# Fitting a minibinder to the strand edge and loops of a bacterial OB fold

A histidine stood where an exposed strand of the target turned into a loop, offering both its backbone and its ring to a partner. The target was a bacterial OB-fold domain-containing protein, and the starting design was a 71-residue minibinder. All structures and outcomes here were computed, so the effects on binding, however plausible, remain predictions.

Target: MTSKLYRPENWSASPLESDSAQLVGGRCARCGNVYFPRSNVCPGCGSREPMAQVLLSRVGKLYSYSVIHVGAPGFKAPYAVGYVDLPDGPRVFGHVDGWEDGPIPLDSSVDIYAGPIGKDREGEELISVRFRPLPSGQVSRGGT

Starting binder: MKRIKITKEEIEKLPESARSMVEAFVKKGGYAEYYGRENNINAFDLIIEMLKIQAEYDPEAFEEFLEEVKQ

Co-folded model of the target and the binder:
Amino acid sequence: MTSKLYRPENWSASPLESDSAQLVGGRCARCGNVYFPRSNVCPGCGSREPMAQVLLSRVGKLYSYSVIHVGAPGFKAPYAVGYVDLPDGPRVFGHVDGWEDGPIPLDSSVDIYAGPIGKDREGEELISVRFRPLPSGQVSRGGT
Amino acid sequence: MKRIKITKEEIEKLPESARSMVEAFVKKGGYAEYYGRENNINAFDLIIEMLKIQAEYDPEAFEEFLEEVKQ
Repeated sequence: MTSKLYRPENWSASPLESDSAQLVGGRCARCGNVYFPRSNVCPGCGSREPMAQVLLSRVGKLYSYSVIHVGAPGFKAPYAVGYVDLPDGPRVFGHVDGWEDGPIPLDSSVDIYAGPIGKDREGEELISVRFRPLPSGQVSRGGT
Repeated sequence: MKRIKITKEEIEKLPESARSMVEAFVKKGGYAEYYGRENNINAFDLIIEMLKIQAEYDPEAFEEFLEEVKQ
């Protein structure tokens, strides 16, 4: 075992074992807004009712990102982190692929998947949310 | 793209828990190259979110990171 998943409760199934894993958000029963991650208290209205689980889109739009030139031990700089807007409503934080080849246009479509973000001091790989830019002509496609 | 300049004034506006993390980042020579809207200040949010994940994942290593810069 050389990998450790960050916040496994945020996934519909372990992405280490399934290609079909999706992020799981929560819909507030009172205000109807969708949030990620799920929480015990609605950030918008304060409801303490349990949130309904919502499977989130595997594609979103890159809102912003930064290339970071320092990290704690195990997080080798440089790396990119960003926010992605999901059509479901939430803005999700994660690490960003593809920045080394030049600036990524904002609002680019990205895939959301689980991938490595660092290692602990024992060399165990840390797995969390990553964003991979899609080719610019590859937005929503019907068929197959 | 703009390189984010983290000033003492902006650090002082942060919540206390985030302040020490950002101070350590800066003392280690950290900087960020931000790609966002000009009127958007969430470049600090990206740094803070990243540091929180690192701190949560390996708290012992992150405490060493903080102590090295407090010295």

That histidine was His69. The binder's second strand paired with target Tyr65 and Val67, its third helix lay across Tyr83, Phe93 and Tyr6, and its second and fourth helices flanked the loop following His69. Every edit was to the binder, and each mutant was compared with the parent sequence, the best design up to then.

## 1. p.Tyr31Phe + p.Glu60Gln

Binder Tyr31, in a loop, hydrogen-bonded to target His69 through both backbone and side chain. Glu60, in helix 4, formed a salt bridge with target Arg121. The predicted effect of these edits was that binding got neither stronger nor weaker, and the parent sequence stayed.

Phe31 kept the backbone bond and ring contact, and Gln60 still rested against Arg121. The hydroxyl bond and salt bridge appeared dispensable, perhaps because water competes well for such polar groups.

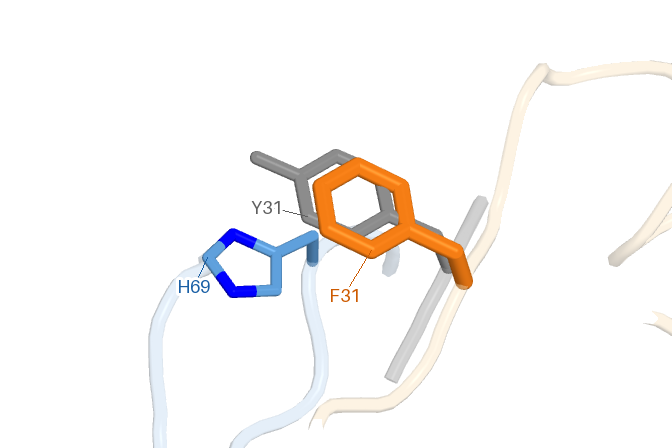
Binder p.Tyr31Phe beside target His69, with the old side chain gray, the new one orange and target residues blue. Each close-up shows one of several predicted models, with close polar atoms joined by dashes; a bond that most other predictions lack is treated as absent in the text.

## 2. p.Ile53Tyr + p.Gln54Ile

In helix 3, Ile53 touched target Tyr6 and Phe93, while Gln54 met Phe75 and hydrogen-bonded to Tyr79 and the Ala72 backbone. For this binder, the pair was predicted to hinder binding and was dropped.

Tyr53 reached further, to Ile117 and Ser128, but Ile54 kept only Phe75, and helix 4 lost some contact with the target loop. Isoleucine cannot reproduce an amide's hydrogen bonds, a plausible cause, though the bulkier tyrosine may have contributed.

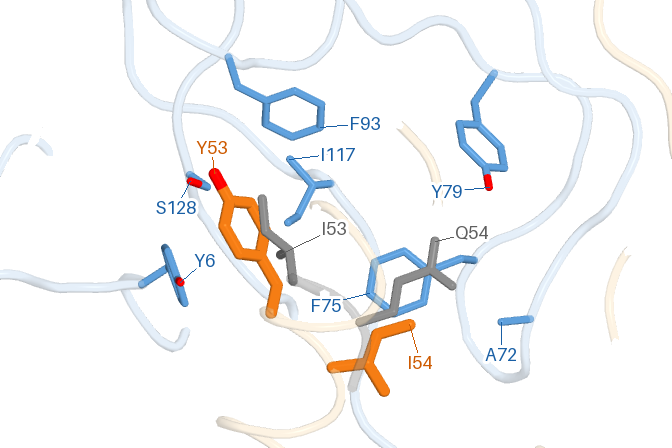
Binder p.Ile53Tyr + p.Gln54Ile among target Tyr6, Ala72, Phe75, Tyr79 and Phe93.

## 3. p.Glu33Met + p.Arg37Tyr

Glu33, in strand 2, paired with target Val67 and hydrogen-bonded to His69. Loop residue Arg37 lay against target Tyr63 and Leu106, bonding to the Tyr63 backbone and forming a salt bridge with Asp107. The computed call was no difference, so neither edit was kept.

Met33 retained only the strand pairing, and Tyr37 only the packing. Backbone register and surface coverage seemingly mattered more here than charge.

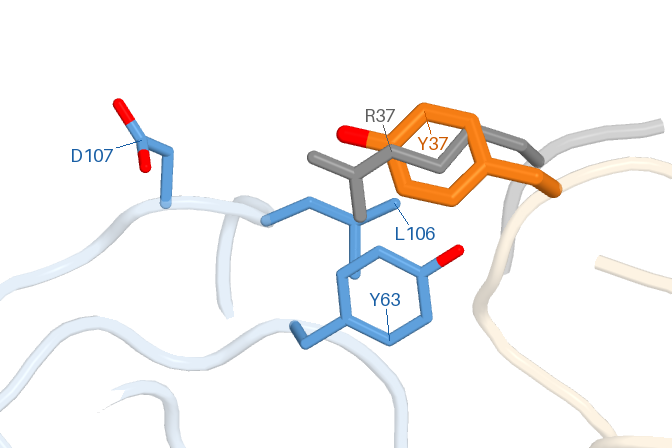
Binder p.Arg37Tyr near target Tyr63, Leu106 and Asp107.

## 4. p.Tyr34Val + p.Ile53Phe

Tyr34, in strand 2, leaned on target Ser64, and Ile53 sat against Tyr6 and Phe93. After these edits, the binder was predicted to bind more loosely, and the parent sequence stood.

Val34 merely grazed the target strand. Phe53 kept Tyr6 but traded Phe93 for Phe75, Ile117 and Ser128. A ring may have fitted this spot poorly despite its reach, although the smaller residue at 34 could also be responsible.

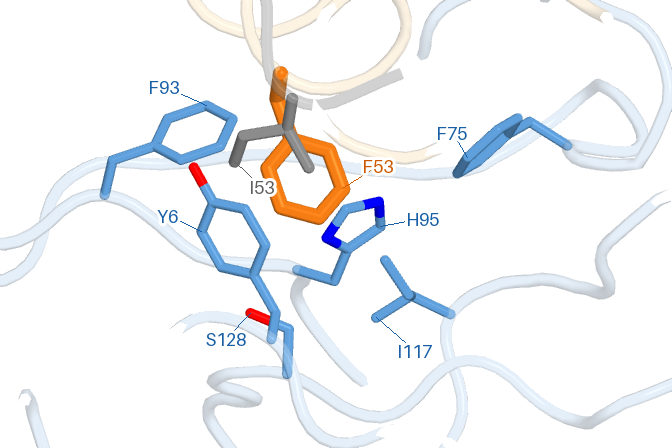
Binder p.Ile53Phe among target Tyr6, Phe75, Phe93, Ile117 and Ser128.

## 5. p.Leu46Pro + p.Tyr57Glu

Both positions lay in helix 3. Leu46 nestled among target Tyr65, Val81, Gly82, Tyr83 and Phe93, and Tyr57 touched Lys4, Asp120 and Leu126. The modelled effect was weaker binding, and the mutant was discarded.

Pro46 reached only Tyr83. Glu57 formed a salt bridge with Lys4 and touched Tyr6 and Leu126, while binder Glu64 paired with Arg121. These gains probably could not offset a vacated hydrophobic pocket and a proline's strain on the helix.

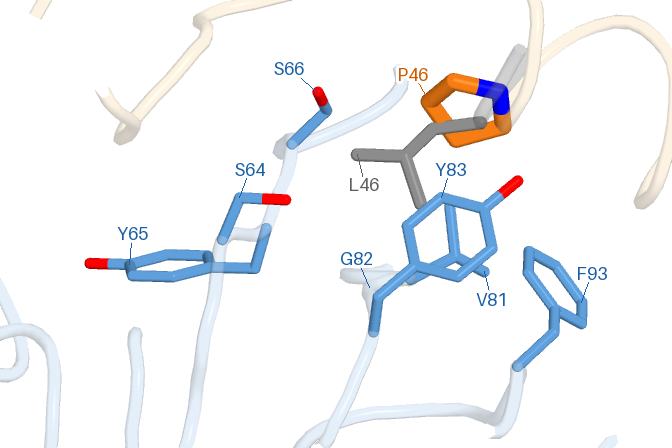
Binder p.Leu46Pro by target Tyr65, Val81, Tyr83 and Phe93.

## 6. p.Glu60Leu + p.Phe62Val

In helix 4, Glu60 paired with target Arg121 and Phe62 covered Ala72. For this binder, the edits were expected to hinder binding and were set aside.

Leu60 still touched Arg121, but Val62 scarcely reached Ala72, and binder Gln54 lost packing there too, although Tyr57 gained contacts. Since mutant 1 had tolerated losing the salt bridge, the missing phenylalanine was the likelier cause.

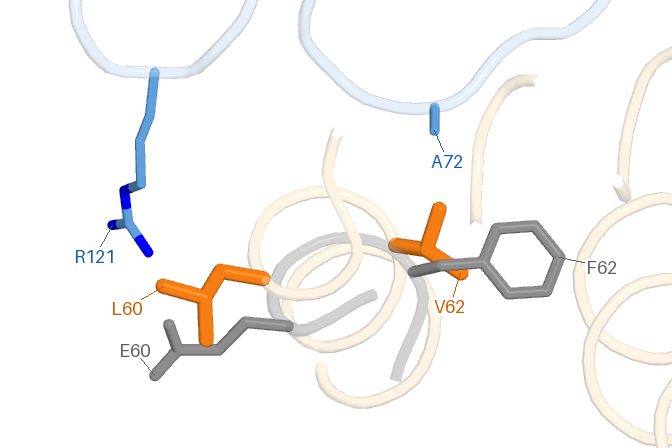
Binder p.Glu60Leu + p.Phe62Val beside target Ala72 and Arg121.

## 7. p.Leu46Asn + p.Gln54Phe

Leu46 filled the pocket between target Tyr65 and Phe93, and Gln54 bonded to Ala72 and Tyr79. The predicted call was worse, leaving the parent sequence unchanged.

Asn46 hydrogen-bonded to Ser66 but lost Tyr65, Gly82 and Phe93. Phe54 touched Ala72, Pro73 and Phe75 without hydrogen bonds. Either could explain the result: an amide had entered a greasy pocket, and a ring had displaced a polar anchor.

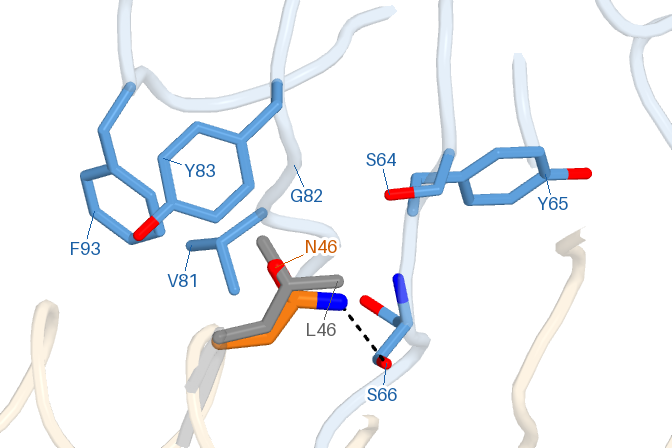
Binder p.Leu46Asn among target Tyr65, Ser66, Val81, Tyr83 and Phe93.

## 8. p.Lys28Arg + p.Glu49Asp

Lys28, in helix 2, rested on target Val70, and Glu49, in helix 3, on Phe93. After this pair, the binder was predicted to bind tighter, and the mutant became the parent sequence.

Both contacts survived. Asp49 added a hydrogen bond to target Tyr83, as did the backbones of binder Asp45 and Leu46. The shorter acid may have seated the helix better around the tyrosine hydroxyl, though Arg28's share was not separated.

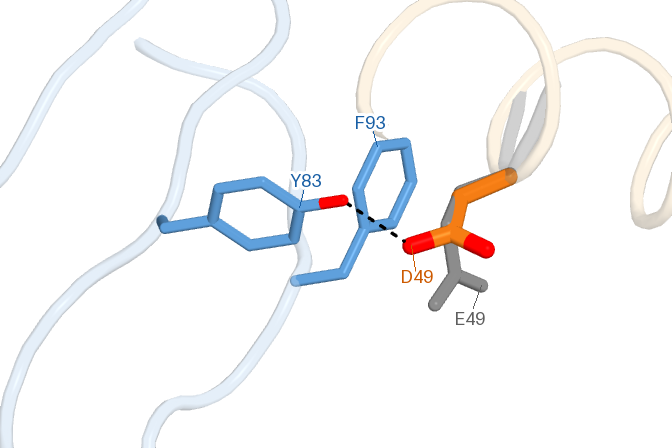
Binder p.Glu49Asp beside target Tyr83 and Phe93.

## 9. p.Ala32Leu + p.Glu56Ile

Ala32, in strand 2, only brushed target Ser66 through Ile68. Glu56, in helix 3, hydrogen-bonded to target Tyr6 and formed a salt bridge with Arg7. The computed effect was much weaker binding, and both edits were dropped.

Leu32 gained Ile68, while Ile56 touched Tyr6 with neither polar interaction. The carboxylate may have secured this end of the helix, though crowding by Leu32 could not be excluded.

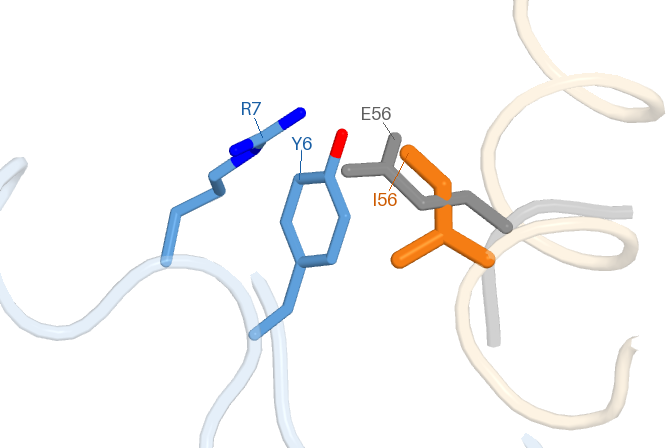
Binder p.Glu56Ile near target Tyr6 and Arg7.

## 10. p.Phe25Tyr + p.Arg37Trp

Phe25, in helix 2, covered target Ile68 and Val70, while Arg37 engaged Tyr63, Leu106 and Asp107. For this binder, the edits were predicted to hinder binding severely and were not kept.

Tyr25 retained its partners and Trp37 lost only the salt bridge, a loss tolerated in mutant 3, so the direct contacts explained little. Binder Met50, Ala61 and Phe65 also lost contacts, suggesting that a hydroxyl in hydrophobic surroundings or the bulky indole had shifted the fit.

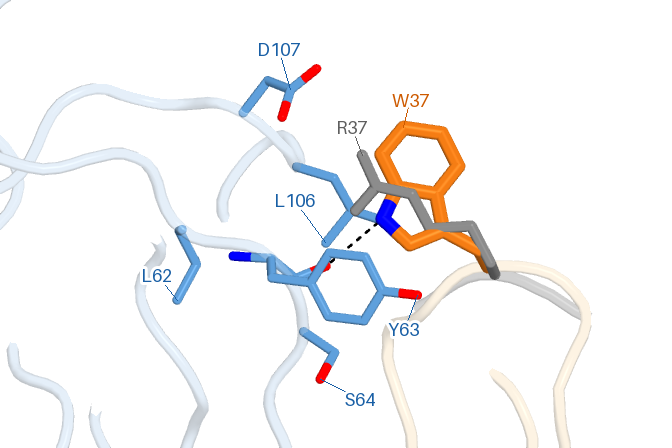
Binder p.Arg37Trp near target Tyr63, Leu106 and Asp107.

## 11. p.Phe62Met + p.Glu64Lys

In helix 4 of the parent sequence, Phe62 touched target Ala72 and Glu64 formed a salt bridge with Arg121. The computed call was worse, so the parent sequence remained.

Met62 hardly met Ala72, and Lys64 left Arg121, just skimming Pro73. As in mutant 6, the ring at 62 may have been missed, and a positive charge near arginine was probably unhelpful too.

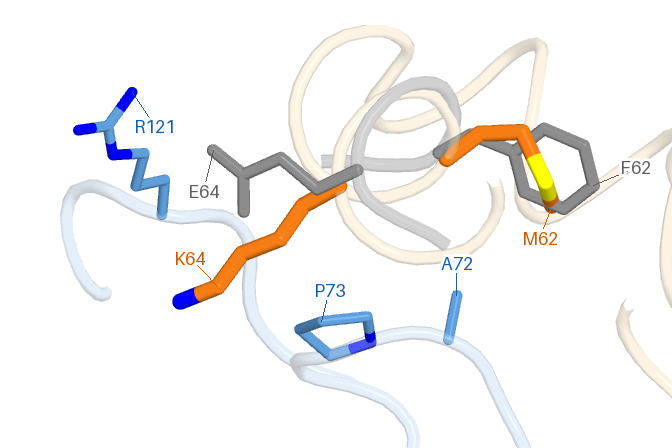
Binder p.Phe62Met + p.Glu64Lys by target Ala72, Pro73 and Arg121.

## 12. p.Tyr34His + p.Met50Ala

Tyr34 lay against target Ser64, and Met50, in helix 3, spanned Ile68, Tyr79, Val81 and Phe93. After these edits, the binder was expected to bind more tightly, and both were carried forward.

His34 hydrogen-bonded to Ser66 and the Tyr65 backbone, suiting the polar strand edge. Ala50 kept only Val81, while binder Ala32 gained Ile68. The new bonds may have outweighed the lost packing, or alanine may have relieved crowding.

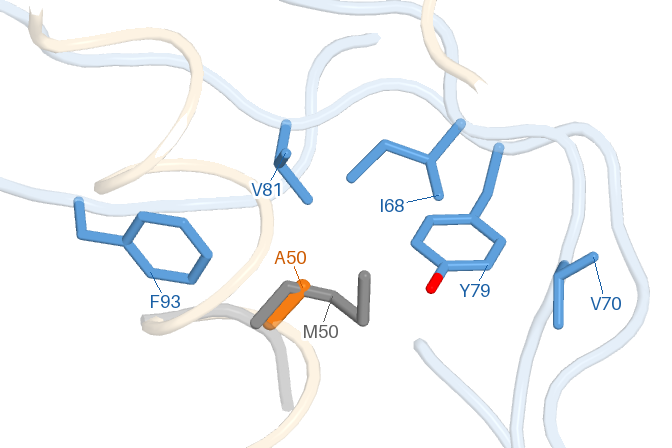
Binder p.Met50Ala among target Ile68, Tyr79, Val81 and Phe93.

## 13. p.Asn42Glu + p.Tyr57Phe

At opposite ends of helix 3, Asn42 bonded to target Ser64 and touched Tyr83, while Tyr57 now met Lys4, Phe75 and Leu126. The predicted effect was stronger binding, and this mutant became the parent sequence.

Glu42 kept both interactions and added Tyr63. Phe57 exchanged Lys4 for Tyr6 and Ile117, and binder Ile47 took over Ile68 from Ala32. Shedding the hydroxyl plausibly let the ring settle among hydrophobic neighbours, though glutamate's longer reach may also have helped.

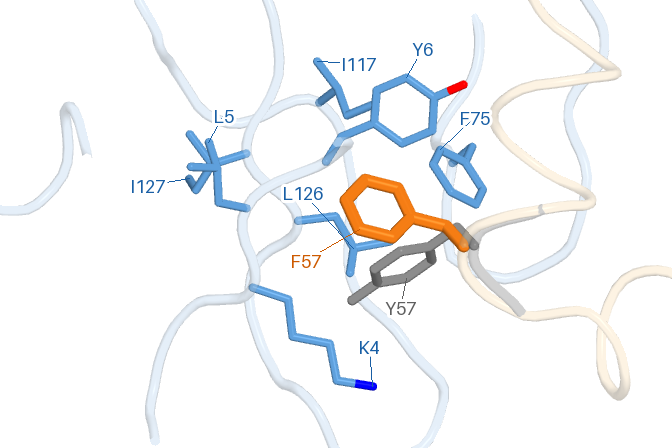
Binder p.Tyr57Phe among target Lys4, Tyr6, Phe75, Ile117 and Leu126.

## 14. p.Ala43Val + p.Glu56Thr

In helix 3, Ala43 grazed target Ser66, and Glu56 held Tyr6 and Arg7. For this binder, the pair was expected to hinder binding greatly and was discarded.

Val43 gained nothing. Thr56 touched Tyr6 but lost the hydrogen bond and salt bridge, echoing mutant 9 and again implicating the carboxylate. Both replacements were also beta-branched, which helices tend to disfavor.

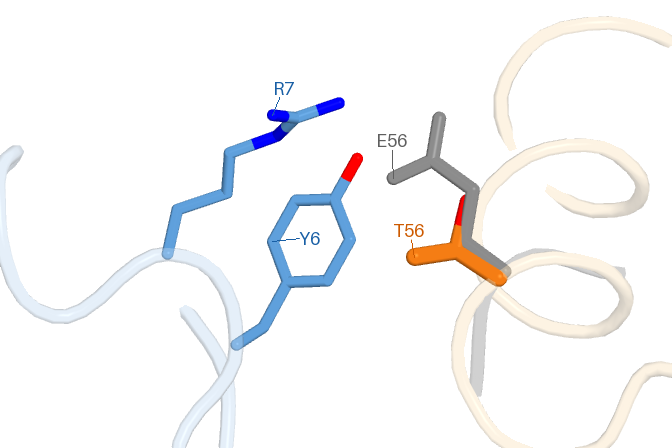
Binder p.Glu56Thr near target Tyr6 and Arg7.

## 15. p.Ala43His + p.Ile53Val

Ala43 sat just within reach of target Ser66, and Ile53 bridged Tyr6 and Phe93. The predicted call was worse, and the parent sequence stayed.

His43 remained marginal and Val53 lost Phe93, although binder Glu42 gained a salt bridge with Arg91. With larger and smaller replacements both appearing in poorer mutants, isoleucine seemed well matched to the space, though it was never changed alone.

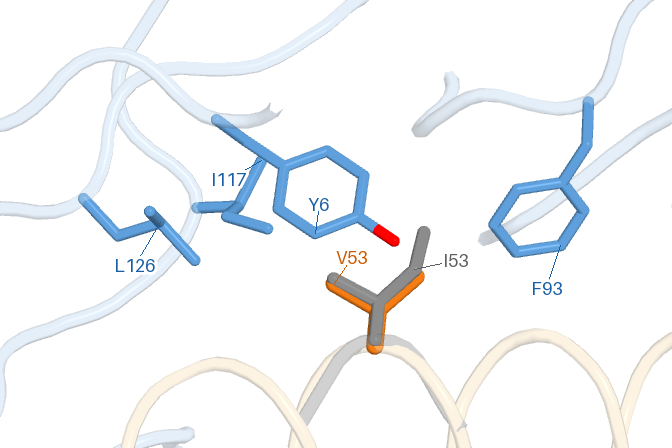
Binder p.Ile53Val by target Tyr6 and Phe93.

## 16. p.Ile47Trp + p.Gln54Trp

In helix 3, Ile47 touched target Ile68, and Gln54 linked Ala72 with Tyr79. After these edits, the binder was predicted to bind far more loosely, and neither was retained.

Trp47 kept Ile68. Trp54 lay against the loop and bonded to the Pro73 backbone, but glutamine's bonds were gone. Binder Arg28, Phe57 and Ala61 lost contacts, suggesting that the indoles disturbed the surrounding fit.

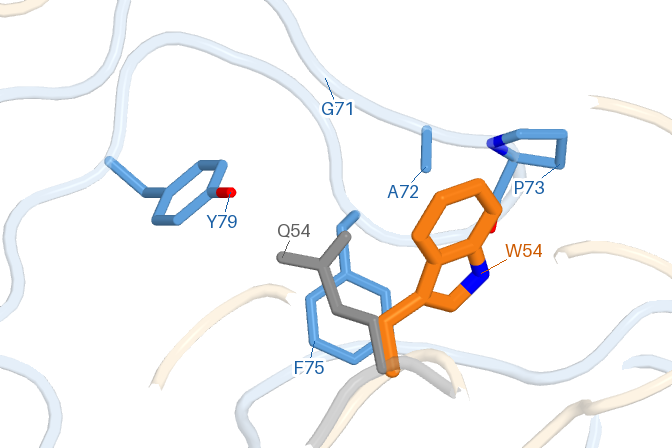
Binder p.Gln54Trp among target Ala72, Pro73, Phe75 and Tyr79.

## 17. p.Asp45Phe + p.Gln54Leu

Asp45, in helix 3, now only skimmed target Tyr83, while Gln54 engaged Ala72, Phe75 and Tyr79. The modelled effect was much weaker binding, and the edits were dropped.

Phe45 bonded to Tyr83 only through its backbone. Leu54 kept just Phe75, and binder Ile47, Ala50 and Phe62 lost contacts. Leucine is close to glutamine in size, pointing to the missing amide, though Phe45 may have added to the cost.

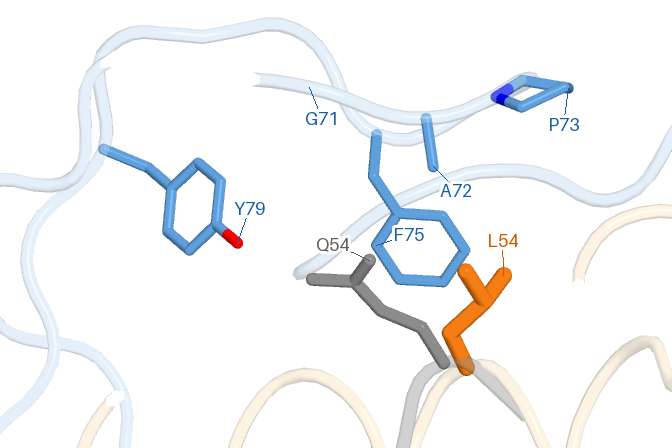
Binder p.Gln54Leu among target Ala72, Phe75 and Tyr79.

## The final design and what this target wants

The best design was mutant 13, carrying p.Lys28Arg + p.Tyr34His + p.Asn42Glu + p.Glu49Asp + p.Met50Ala + p.Tyr57Phe. It was predicted to bind far better than the start, with a confidently modelled interface.

Final binder: MKRIKITKEEIEKLPESARSMVEAFVKRGGYAEHYGRENNIEAFDLIIDALKIQAEFDPEAFEEFLEEVKQ

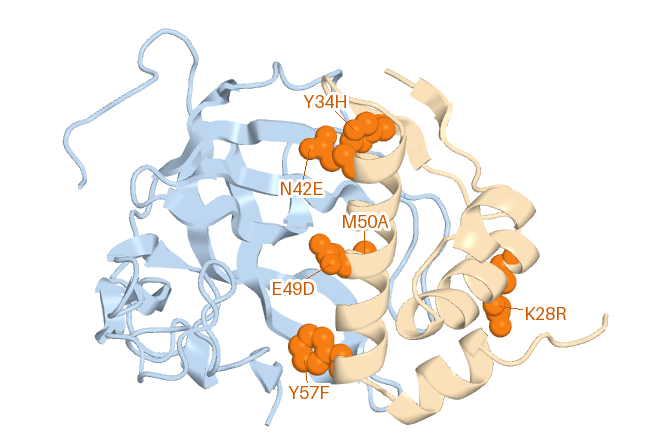
The final complex, with the target pale blue, the binder pale orange and side chains differing from the start as orange spheres.

Because edits came in pairs, individual preferences remain inferences. The predictions favored a binder strand paired with target Tyr65 through His69, with His34 bonding to its edge. They favored a closely fitted helix 3: Leu46 in the Tyr65–Phe93 pocket, Ile53 between Tyr6 and Phe93, and Phe57 against Phe75, Ile117 and Leu126, with room for a small residue at 50. Binder phenylalanines at 25, 62 and 65 covered the target's Ile68–Ala72 stretch.

The favored polar side chains had specific target partners: Glu42 with Ser64, Asp49 with Tyr83, Gln54 with Ala72 and Tyr79, and Glu56 with Tyr6 and Arg7. The salt bridges from binder positions 37 and 60 seemed optional. The predictions argued against hydrophobic replacements at 54, losing the acid at 56, proline or asparagine at 46, resizing 53, removing the ring at 62, and adding bulk merely to touch more of the target.